Minibinder variants against a bacterial nuclear transport factor 2 family protein

The target is a bacterial protein of the nuclear transport factor 2 family, or possibly one domain of it: MRTPAGPEIKQVLAVEAMRVQALLDADIAVLDQITAQDYVHVESNGRRRSKTEFLDGLARSEYRFESFVIDENRVRIVGPVAIVTGRYHNDIRTRDGLQPTKYARHIRVYVKDGGRWRNIAHQATQIPPHAP

The starting design is a 66-residue minibinder: MGDVIFAVKISPHLYVALYAEGDDLVVRLYEVDDDDNIIKSEEIAREKNEGDNPIDPEYVPFKLKK

This is the structural model for those sequences.
């Protein structure tokens, strides 16, 4: 067993925390910095969005995260790739009002580029609130 | 192989891909040669696909060569 991956795992978890806070704050500058240009975002309902579509929705207040809680985050490092799997729940406000709390399993992929981890993909699958 | 959700070239000879396979979402690493032919692959993660994630393969921005 080797522990040298621990610092990189901590780096990825720090970017995950930055992402959560930036989503809550609608901080487009931070999200742009930590998100790869060819990013793919797959929502729990199957909707697929590019980086531009994802960020523009936040920038124009088409949706807003009112809460976002990571329930579990596991990181696996394979060379320049980090795979983050886990679960989260959030509350999203849209033009139709506050939506029901969403619980989901996620897969996020990061790639290390120029010494920094950038999120290249997010995929979520909706789960029941009490799923193990 | 199921429907590809994405594939990204992360180095000259390495791709990472996420795809749907039956009831699962699978992450694979692909090693490729200089012509993007797949030399070998390795599954590195697998999670339950508990939602409806119908991805049309024709909308995937990149497809790996065979």
């Amino acid at each position: 067993m080797r522990t040298p991956a621990g610092p990189e795992i901590k780096q990825v978890l720090a970017v995950e925390a930055m992402r959560v806070q930036a989503l809550l704050d609608a901080d487009i500058a931070v999200l742009d910095q930590i998100t790869a240009q060819d990013y793919v975002h797959v929502e729990s309902n199957g909707r697929r969005r590019s980086k531009t579509e994802f960020l523009d929705g936040l920038a124009r207040s088409e949706y807003r995260f009112e809460s976002f809680v990571i329930d579990e985050n596991r990181v696996r490092i394979v060379g320049p790739v980090a795979i983050v799997t886990g679960r989260y729940h959030n509350d999203i406000r849209t033009r139709d009002g506050l939506q029901p709390t969403k619980y989901a399993r996620h897969i996020r992929v990061y790639v290390k580029d120029g010494g920094r981890w950038r999120n290249i993909a997010h995929q979520a699958t909706q789960i029941p609130p009490h799923a193990p | 192989m199921g429907d590809v959700i994405f594939a990204v070239k992360i180095s000259p000879h390495l791709y990472v891909a996420l795809y749907a396979e039956g009831d699962d979402l699978v992450v694979r690493l692909y090693e490729v040669d200089d012509d993007d032919n797949i030399i070998k692959s390795e599954e590195i993660a697998r999670e339950k696909n508990e939602g409806d994630n119908p991805i049309d393969p024709e909308y995937v921005p990149f497809k790996l060569k065979k």

The site consists mostly of target strands. It offers nonpolar side chains such as Val40, Val42, Val78, Val81, Ile83, Ile107, Val109 and Ile120, along with polar ones such as Ser44, Arg48, Arg76, Thr85, Arg105 and Gln123. The binder meets it with four strands and a following loop. All structures and effects described here are computed, and none has been confirmed by experiment. Each variant is made from the running best, initially the starting design, and substitutions are always in the binder.

The first variant has valine in place of Ile10, isoleucine in place of Leu18, methionine in place of Ile44 and leucine in place of Val60. On the target, Ile10 touches Val111, Leu18 touches Gln123, and Ile44 lies against Val78 and Ile83 with a backbone hydrogen bond to Arg76. Val60 has no consistent partner. Placed in the running best, these substitutions leave predicted binding about where it was, and none is kept. Val10 adds the target's Val81, Ile18 shifts to Ile107, and Met44 keeps the old contacts while also leaning on Arg76. Exchanging one nonpolar side chain for another seems tolerated here, at least in this combination.

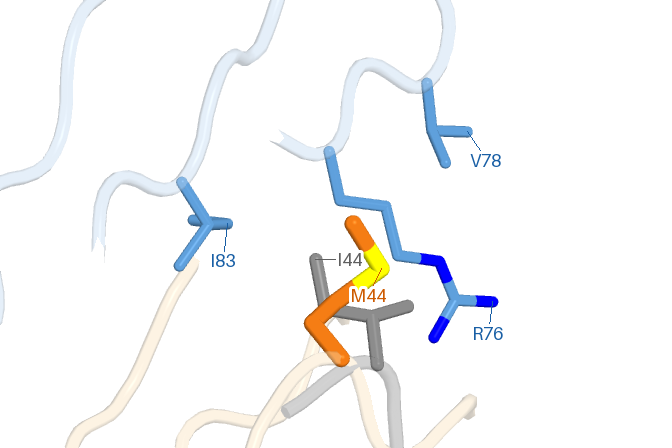
Methionine in place of Ile44 beside the target's Arg76, Val78 and Ile83, with the old side chain gray, the new one orange and target residues blue. These views use one predicted model apiece and draw its polar contacts as dashes; the text goes by what most predictions agree on, which may be fewer bonds.

The next variant has aspartate in place of Glu50, a loop residue that forms a salt bridge with the target's Arg105 and touches Ile127. Predicted affinity holds roughly steady, and glutamate stays. The shorter aspartate keeps the salt bridge but loses Ile127, suggesting that charge matters more than reach.

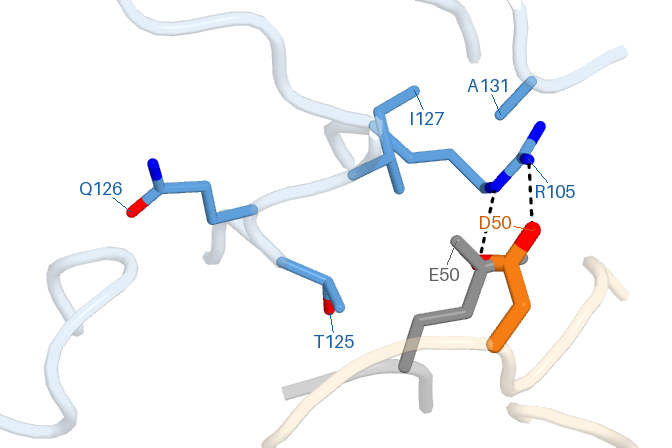
Aspartate in place of Glu50, near the target's Arg105 and Ile127.

On the first strand, serine goes in place of Ile5, which rests on the target's Val42 and makes a backbone hydrogen bond to Arg48. The change is predicted to hurt binding and is dropped. The complex can no longer be modelled reliably. Serine probably offers too little nonpolar surface for Val42, and it is also less suited to a strand.

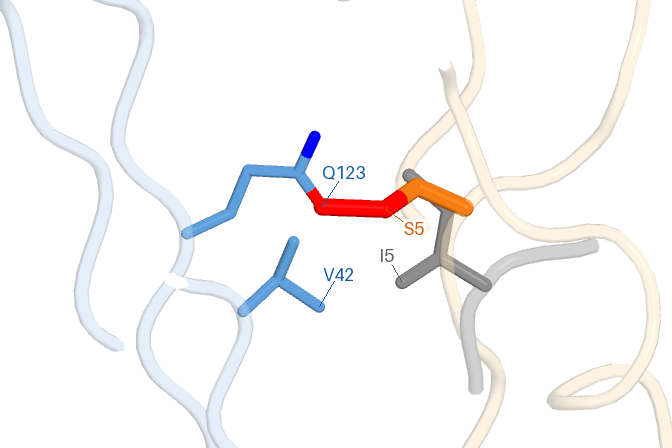
Serine in place of Ile5, near the target's Val42 and Gln123.

Another variant has valine in place of Ile5, at the same contact with the target's Val42 and Arg48. It is predicted to associate more readily than the running best, and takes over that role. Both contacts survive, and the binder's Leu18 now also reaches the target's Ile107. Valine keeps the branched, nonpolar character that serine lacks, though the contacts do little to explain its edge over isoleucine.

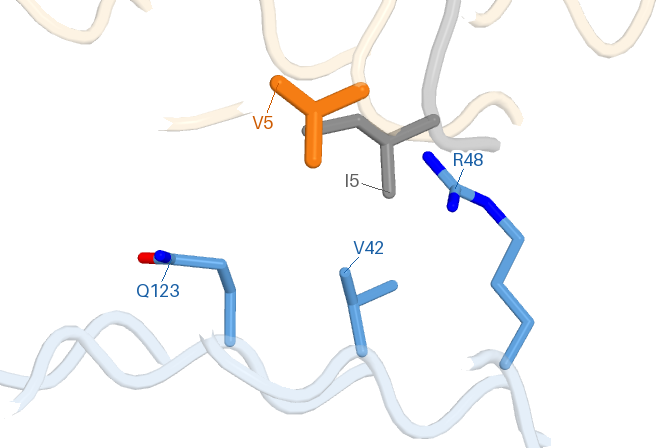
Valine in place of Ile5, near the target's Val42, Arg48 and Gln123.

Serine in place of Glu50 alters the residue paired with the target's Arg105. Next to the running best, this variant is predicted to bind worse, so it is set aside. Ser50 only grazes Arg105 and its neighbors, and the binder's Val5 loses its hydrogen bond to the target's Arg48. Since aspartate is tolerated here, the missing negative charge is the likely cause.

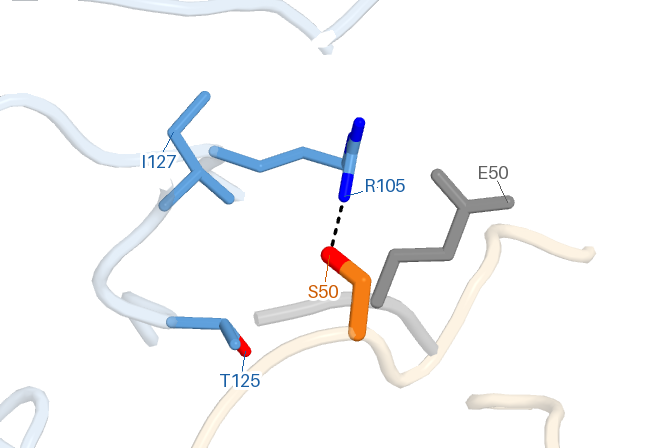
Serine in place of Glu50, near the target's Arg105, Thr125 and Ile127.

The next variant combines lysine in place of Phe6, isoleucine in place of Val8, leucine in place of Ile44 and arginine in place of Tyr59. On the target, Phe6 lies among Val40, Val42, Val109, Ala121 and Gln123, Val8 touches Val40 and Ile120, Ile44 meets Arg76, Val78 and Ile83, and Tyr59 rests against Arg48. With these substitutions the binder is expected to bind far worse, and all are dropped. No dependable complex emerges. Lysine would put a charge in a largely nonpolar patch and arginine would face another arginine, but neither is tested alone.

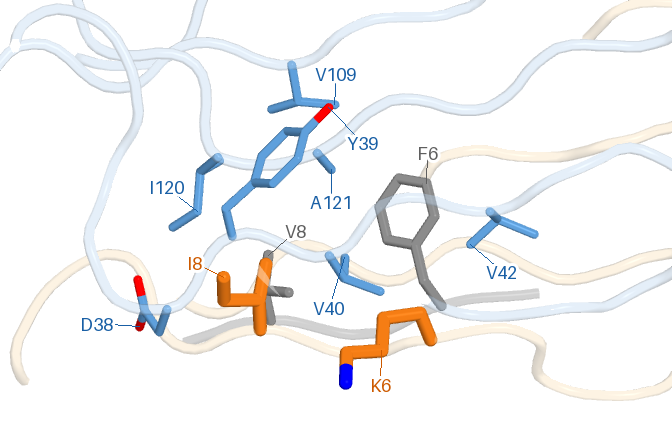
Lysine in place of Phe6 and isoleucine in place of Val8, laid onto the earlier design's pose near the target's Val40, Val42, Val109, Ile120 and Ala121.

Threonine in place of Leu14 comes with glutamine in place of Arg46. Leu14 only brushes the target's Pro80, and the binder's Arg46 has no regular contact. Placed in the running best, the pair shifts predicted binding very unfavorably and is not kept. The binder's placement becomes uncertain. Such slight contacts do not explain the loss, which may involve the binder's own fold.

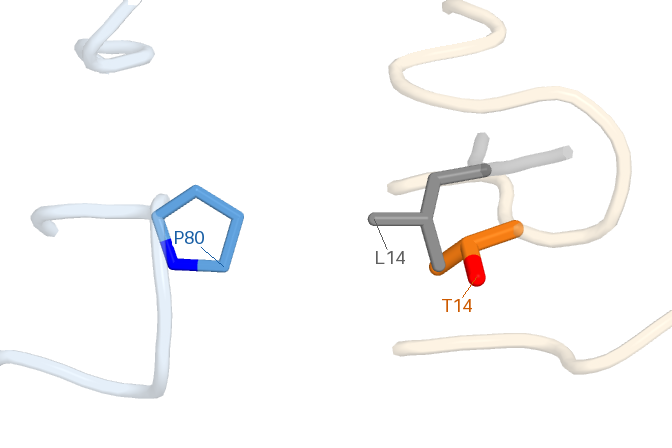
Threonine in place of Leu14, near the target's Pro80.

Tryptophan in place of Phe6 is paired with valine in place of Lys9. Phe6 occupies the target patch around Val40, Val109 and Ala121, while Lys9 skims Asp38 and Ile120. Predicted affinity goes up, and this variant becomes the running best. Trp6 stays on the patch, giving up Val42 but forming a hydrogen bond to Gln123, and the binder's Glu42 gains a salt bridge with the target's Arg76. Val9 remains peripheral. The new hydrogen bond could help, as could valine's preference for strands, and the two cannot be separated.

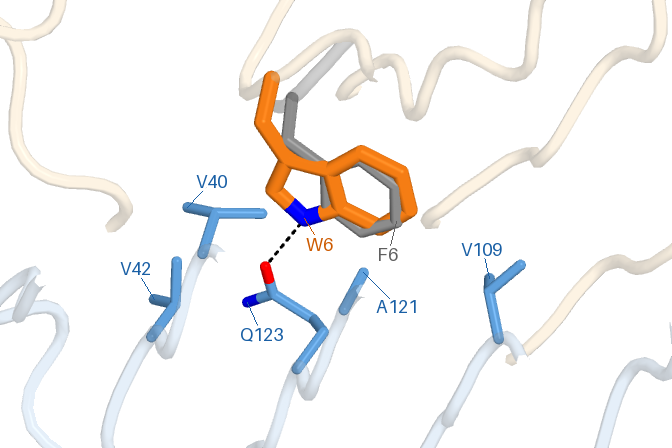
Tryptophan in place of Phe6, among the target's Val40, Val42, Val109, Ala121 and Gln123.

Next come phenylalanine in place of Trp6, which hydrogen bonds to the target's Gln123, and tyrosine in place of Asn53, which touches the target's Ser44. The change is predicted to hurt binding and is discarded. Phe6 covers the same patch without the hydrogen bond, Tyr53 lies against Gln123 instead of Ser44, and the salt bridge to the target's Arg76 disappears. Either substitution could be responsible.

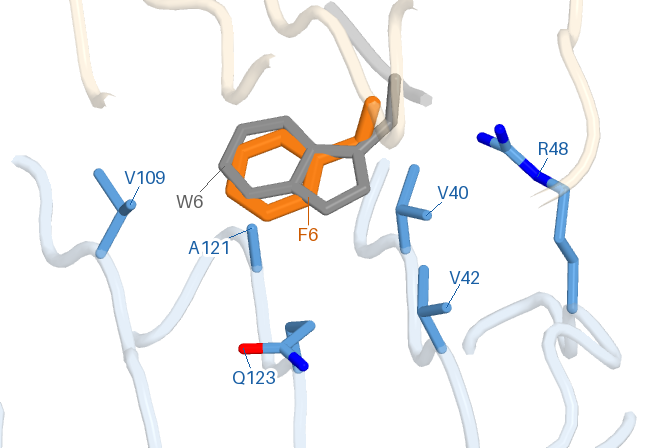
Phenylalanine in place of Trp6, near the target's Val40, Val109, Ala121 and Gln123.

A further variant has phenylalanine in place of Leu25, isoleucine in place of Val27, isoleucine in place of Leu29 and histidine in place of Glu50. On the target, Leu25 touches Gln123, Val27 touches Ile107, Leu29 grazes Val78 and Val81, and Glu50 pairs with Arg105. The variant is predicted to associate less readily than the running best, which stands. The third-strand residues all gain nonpolar contact, while His50 touches Ile127 and replaces the salt bridge with a hydrogen bond. Losing the charge may outweigh the added contact, which would fit the serine result.

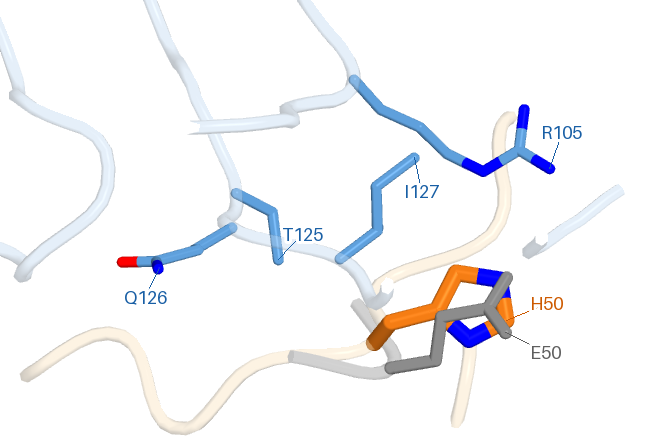
Histidine in place of Glu50, near the target's Arg105 and Ile127.

The following variant has phenylalanine in place of Trp6, glutamine in place of Glu47, glutamine in place of Asn53 and lysine in place of Pro54. On the target, Trp6 covers its patch and bonds to Gln123, Glu47 touches Thr85 and Ile107 and pairs with Arg74, Asn53 touches Ser44, and Pro54 skims Asn45 and Gly46. Next to the running best, it is predicted to bind better, and all four substitutions are carried forward.

Gln47 gives up the salt bridge but hydrogen bonds to the target backbone at Gly86 and His106. Gln53 bonds to the target backbone at Glu43 and Ser44, and also to Gln123. Lys54 makes a backbone-to-backbone hydrogen bond with the target's Ser44, plausibly using the amide hydrogen that proline lacks. Phe6 regains the target's Val42, while Val5 loses its bond to Arg48. The new polar network probably drives the gain, though no substitution is isolated.

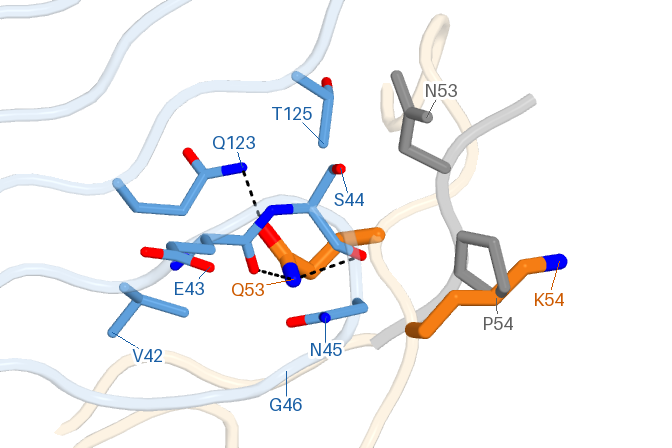
Glutamine in place of Asn53 and lysine in place of Pro54, with the old binder laid onto the new pose near the target's Glu43, Ser44, Asn45, Gln123 and Thr125.

Methionine in place of Leu29 changes a third-strand residue that now rests on the target's Val78. If it is made, the binder is expected to bind about equally well, so leucine stays. Met29 reaches the target's Val81 too, but the extra contact apparently adds little.

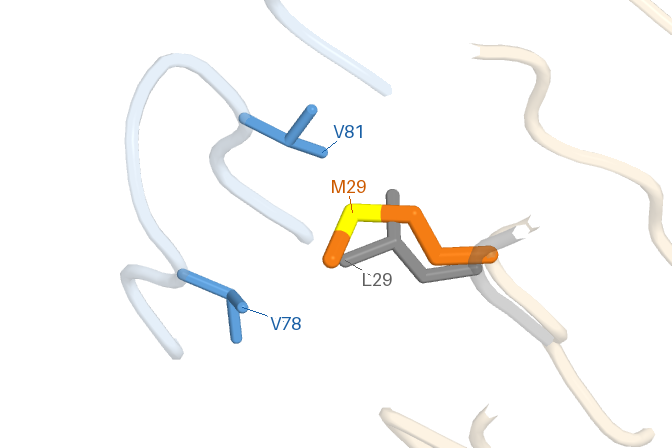
Methionine in place of Leu29, beside the target's Val78 and Val81.

Alanine in place of Val60 shortens a loop residue with no consistent target partner. It leaves predicted binding essentially where it was and is not adopted. Alanine makes no lasting contact either, so this position seems to lie outside the interface.

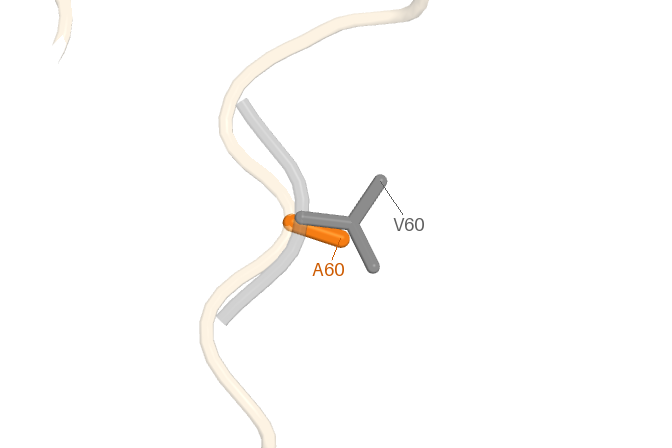
Alanine in place of Val60, with no target residue close enough to be drawn.

Another variant has tryptophan in place of Phe6, leucine in place of Val9, tryptophan in place of Val16 and glutamate in place of Gln47. On the target, Phe6 fills its nonpolar patch, Val9 skims Asp38 and Ile120, Val16 touches Val81 and Val109, and Gln47 bonds to the backbone at Gly86 and His106. Predicted affinity drops sharply, and the set is rejected. The complex cannot be placed with confidence. Trp6 and Glu47 both appear in an earlier running best, so crowding by Trp16 is a reasonable suspect, although the others may contribute.

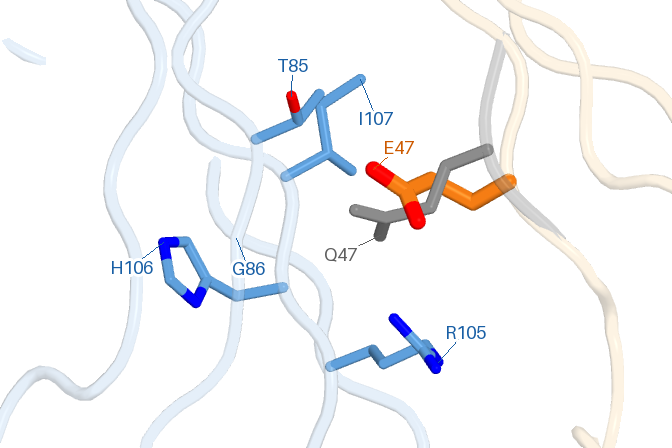
Glutamate in place of Gln47, near the target's Thr85, Gly86, Arg105, His106 and Ile107.

Methionine in place of Leu29 is tried again, now with lysine in place of Asp52. Leu29 touches the target's Val78, and Asp52 brushes the target's Ser44 and Thr125. The change is roughly neutral for predicted binding and is not kept. Both new residues repeat the old contacts, and the charge reversal probably matters little because position 52 is so loosely engaged.

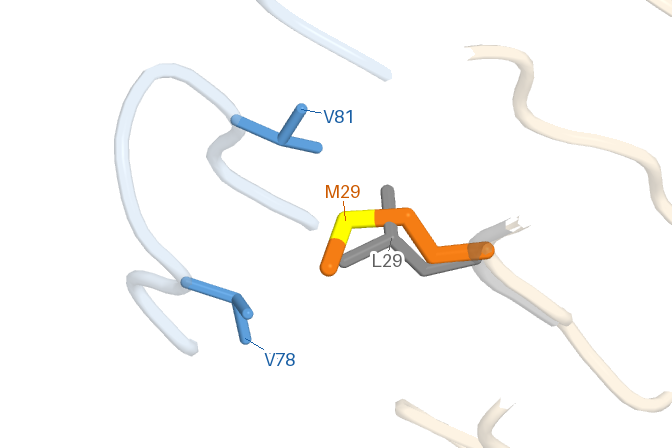
Methionine in place of Leu29, shown with the target's Val78 and Val81.

Valine in place of Ile55 alters a loop residue with no regular target contact. The variant is predicted to associate about as readily as the running best, which is retained. Val55 finds no partner either, and the binder's Glu50 loses some close contact with the target's Arg105 at no evident cost.

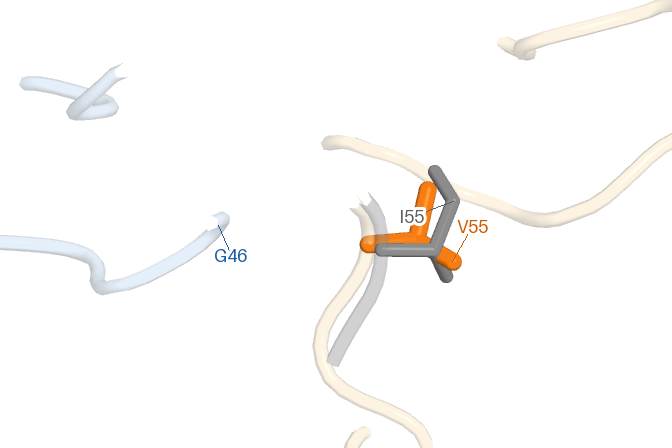
Valine in place of Ile55, near the target's Gly46.

The next variant has leucine in place of Val8, arginine in place of Val16, glutamine in place of Ile44 and phenylalanine in place of Glu50. On the target, Val8 touches Ile120, Val16 touches Val81 and Val109, Ile44 meets Arg76, Val78 and Ile83, and Glu50 engages Arg105 and Ile127. Next to the running best, it is predicted to bind far worse and is dropped. No reliable arrangement is found. Polar side chains would face nonpolar surface and the salt bridge would be gone, so several causes are plausible.

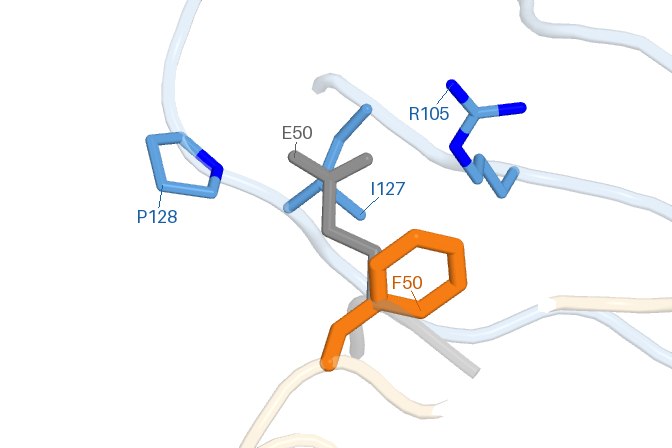
Phenylalanine in place of Glu50, laid onto the earlier design's pose near the target's Arg105, Ile127 and Pro128.

Leucine in place of Ala45 enlarges a fourth-strand residue that sits against the target's Ile83. If it is made, the binder is expected to bind much worse, so alanine stays. Leu45 touches the target's Thr85 instead, the binder's Val27 loses Ile83, and its Gln47 loses both Thr85 and the hydrogen bond to Gly86. The larger side chain appears to wedge this part of the interface apart.

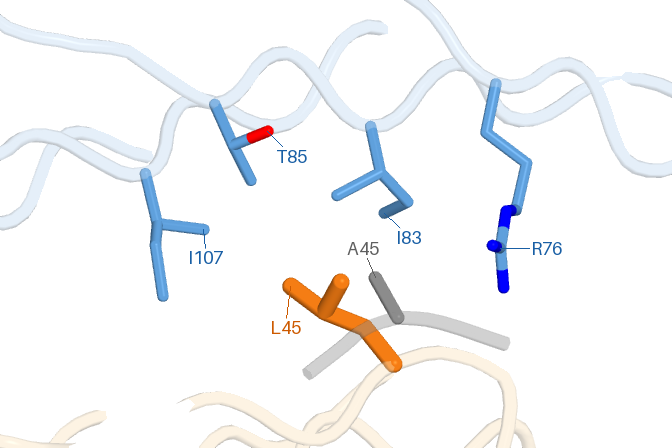
Leucine in place of Ala45, near the target's Arg76, Ile83, Thr85 and Ile107.

Threonine in place of Leu18 comes with arginine in place of Gln53. On the target, Leu18 touches Ile107 and Gln123, and Gln53 bonds to Glu43, Ser44 and Gln123. Placed in the running best, the pair shifts predicted binding strongly for the worse and is not kept. Thr18 only grazes the target's Ile107 and Arg53 only grazes Thr125, while the binder's Val5, Phe6 and Val16 each lose contact. Reduced nonpolar cover and the lost hydrogen bonds could both loosen the fit.

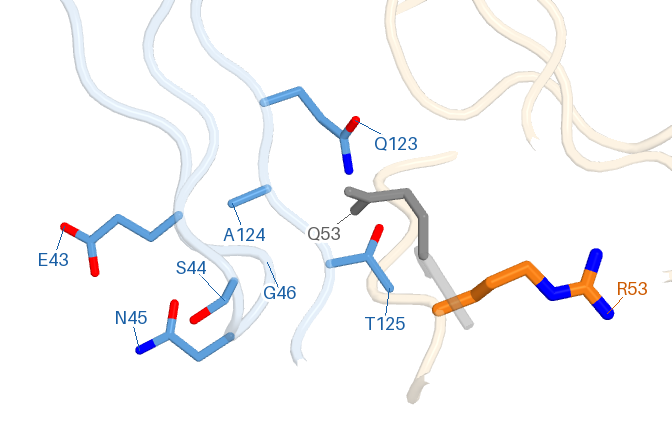
Arginine in place of Gln53, near the target's Glu43, Ser44, Gln123 and Thr125.

The best design overall has valine in place of Ile5, valine in place of Lys9, glutamine in place of Glu47, glutamine in place of Asn53 and lysine in place of Pro54. It is predicted to bind far better than the start, with a confidently modelled interface. Its sequence is: MGDVVFAVVISPHLYVALYAEGDDLVVRLYEVDDDDNIIKSEEIARQKNEGDQKIDPEYVPFKLKK

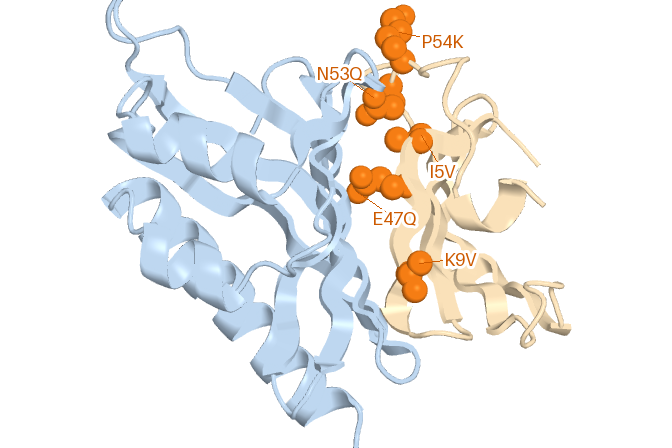
The whole final complex, with the target pale blue, the binder pale orange and the side chains that differ from the start as orange spheres.

The predictions favor a binder whose strands cover this target with well-fitted nonpolar side chains. That means valine at binder position 5 against the target's Val42, an aromatic ring at 6 over Val40, Val109 and Ala121, and aliphatic residues at 8, 10, 16, 18, 25, 27, 29 and 44 across the surface that includes Val78, Val81, Ile83, Ile107 and Ile120. Binder position 45 is best kept small against the target's Ile83.

Around that surface, they favor an acidic residue at binder position 50 for the target's Arg105. They also favor, as a group, glutamines at 47 and 53 that bond to the target backbone and a residue at 54 whose own backbone can bond to the target's Ser44. The clearest things to avoid are serine at 5, loss of the charge at 50 and bulk at 45. Charged or polar residues at 6, 16, 18 and 44, a large ring at 16 and changes to Leu14 and Arg46 also look risky, though that evidence comes only from combined substitutions. The changes tried at binder positions 52, 55 and 60 make little predicted difference.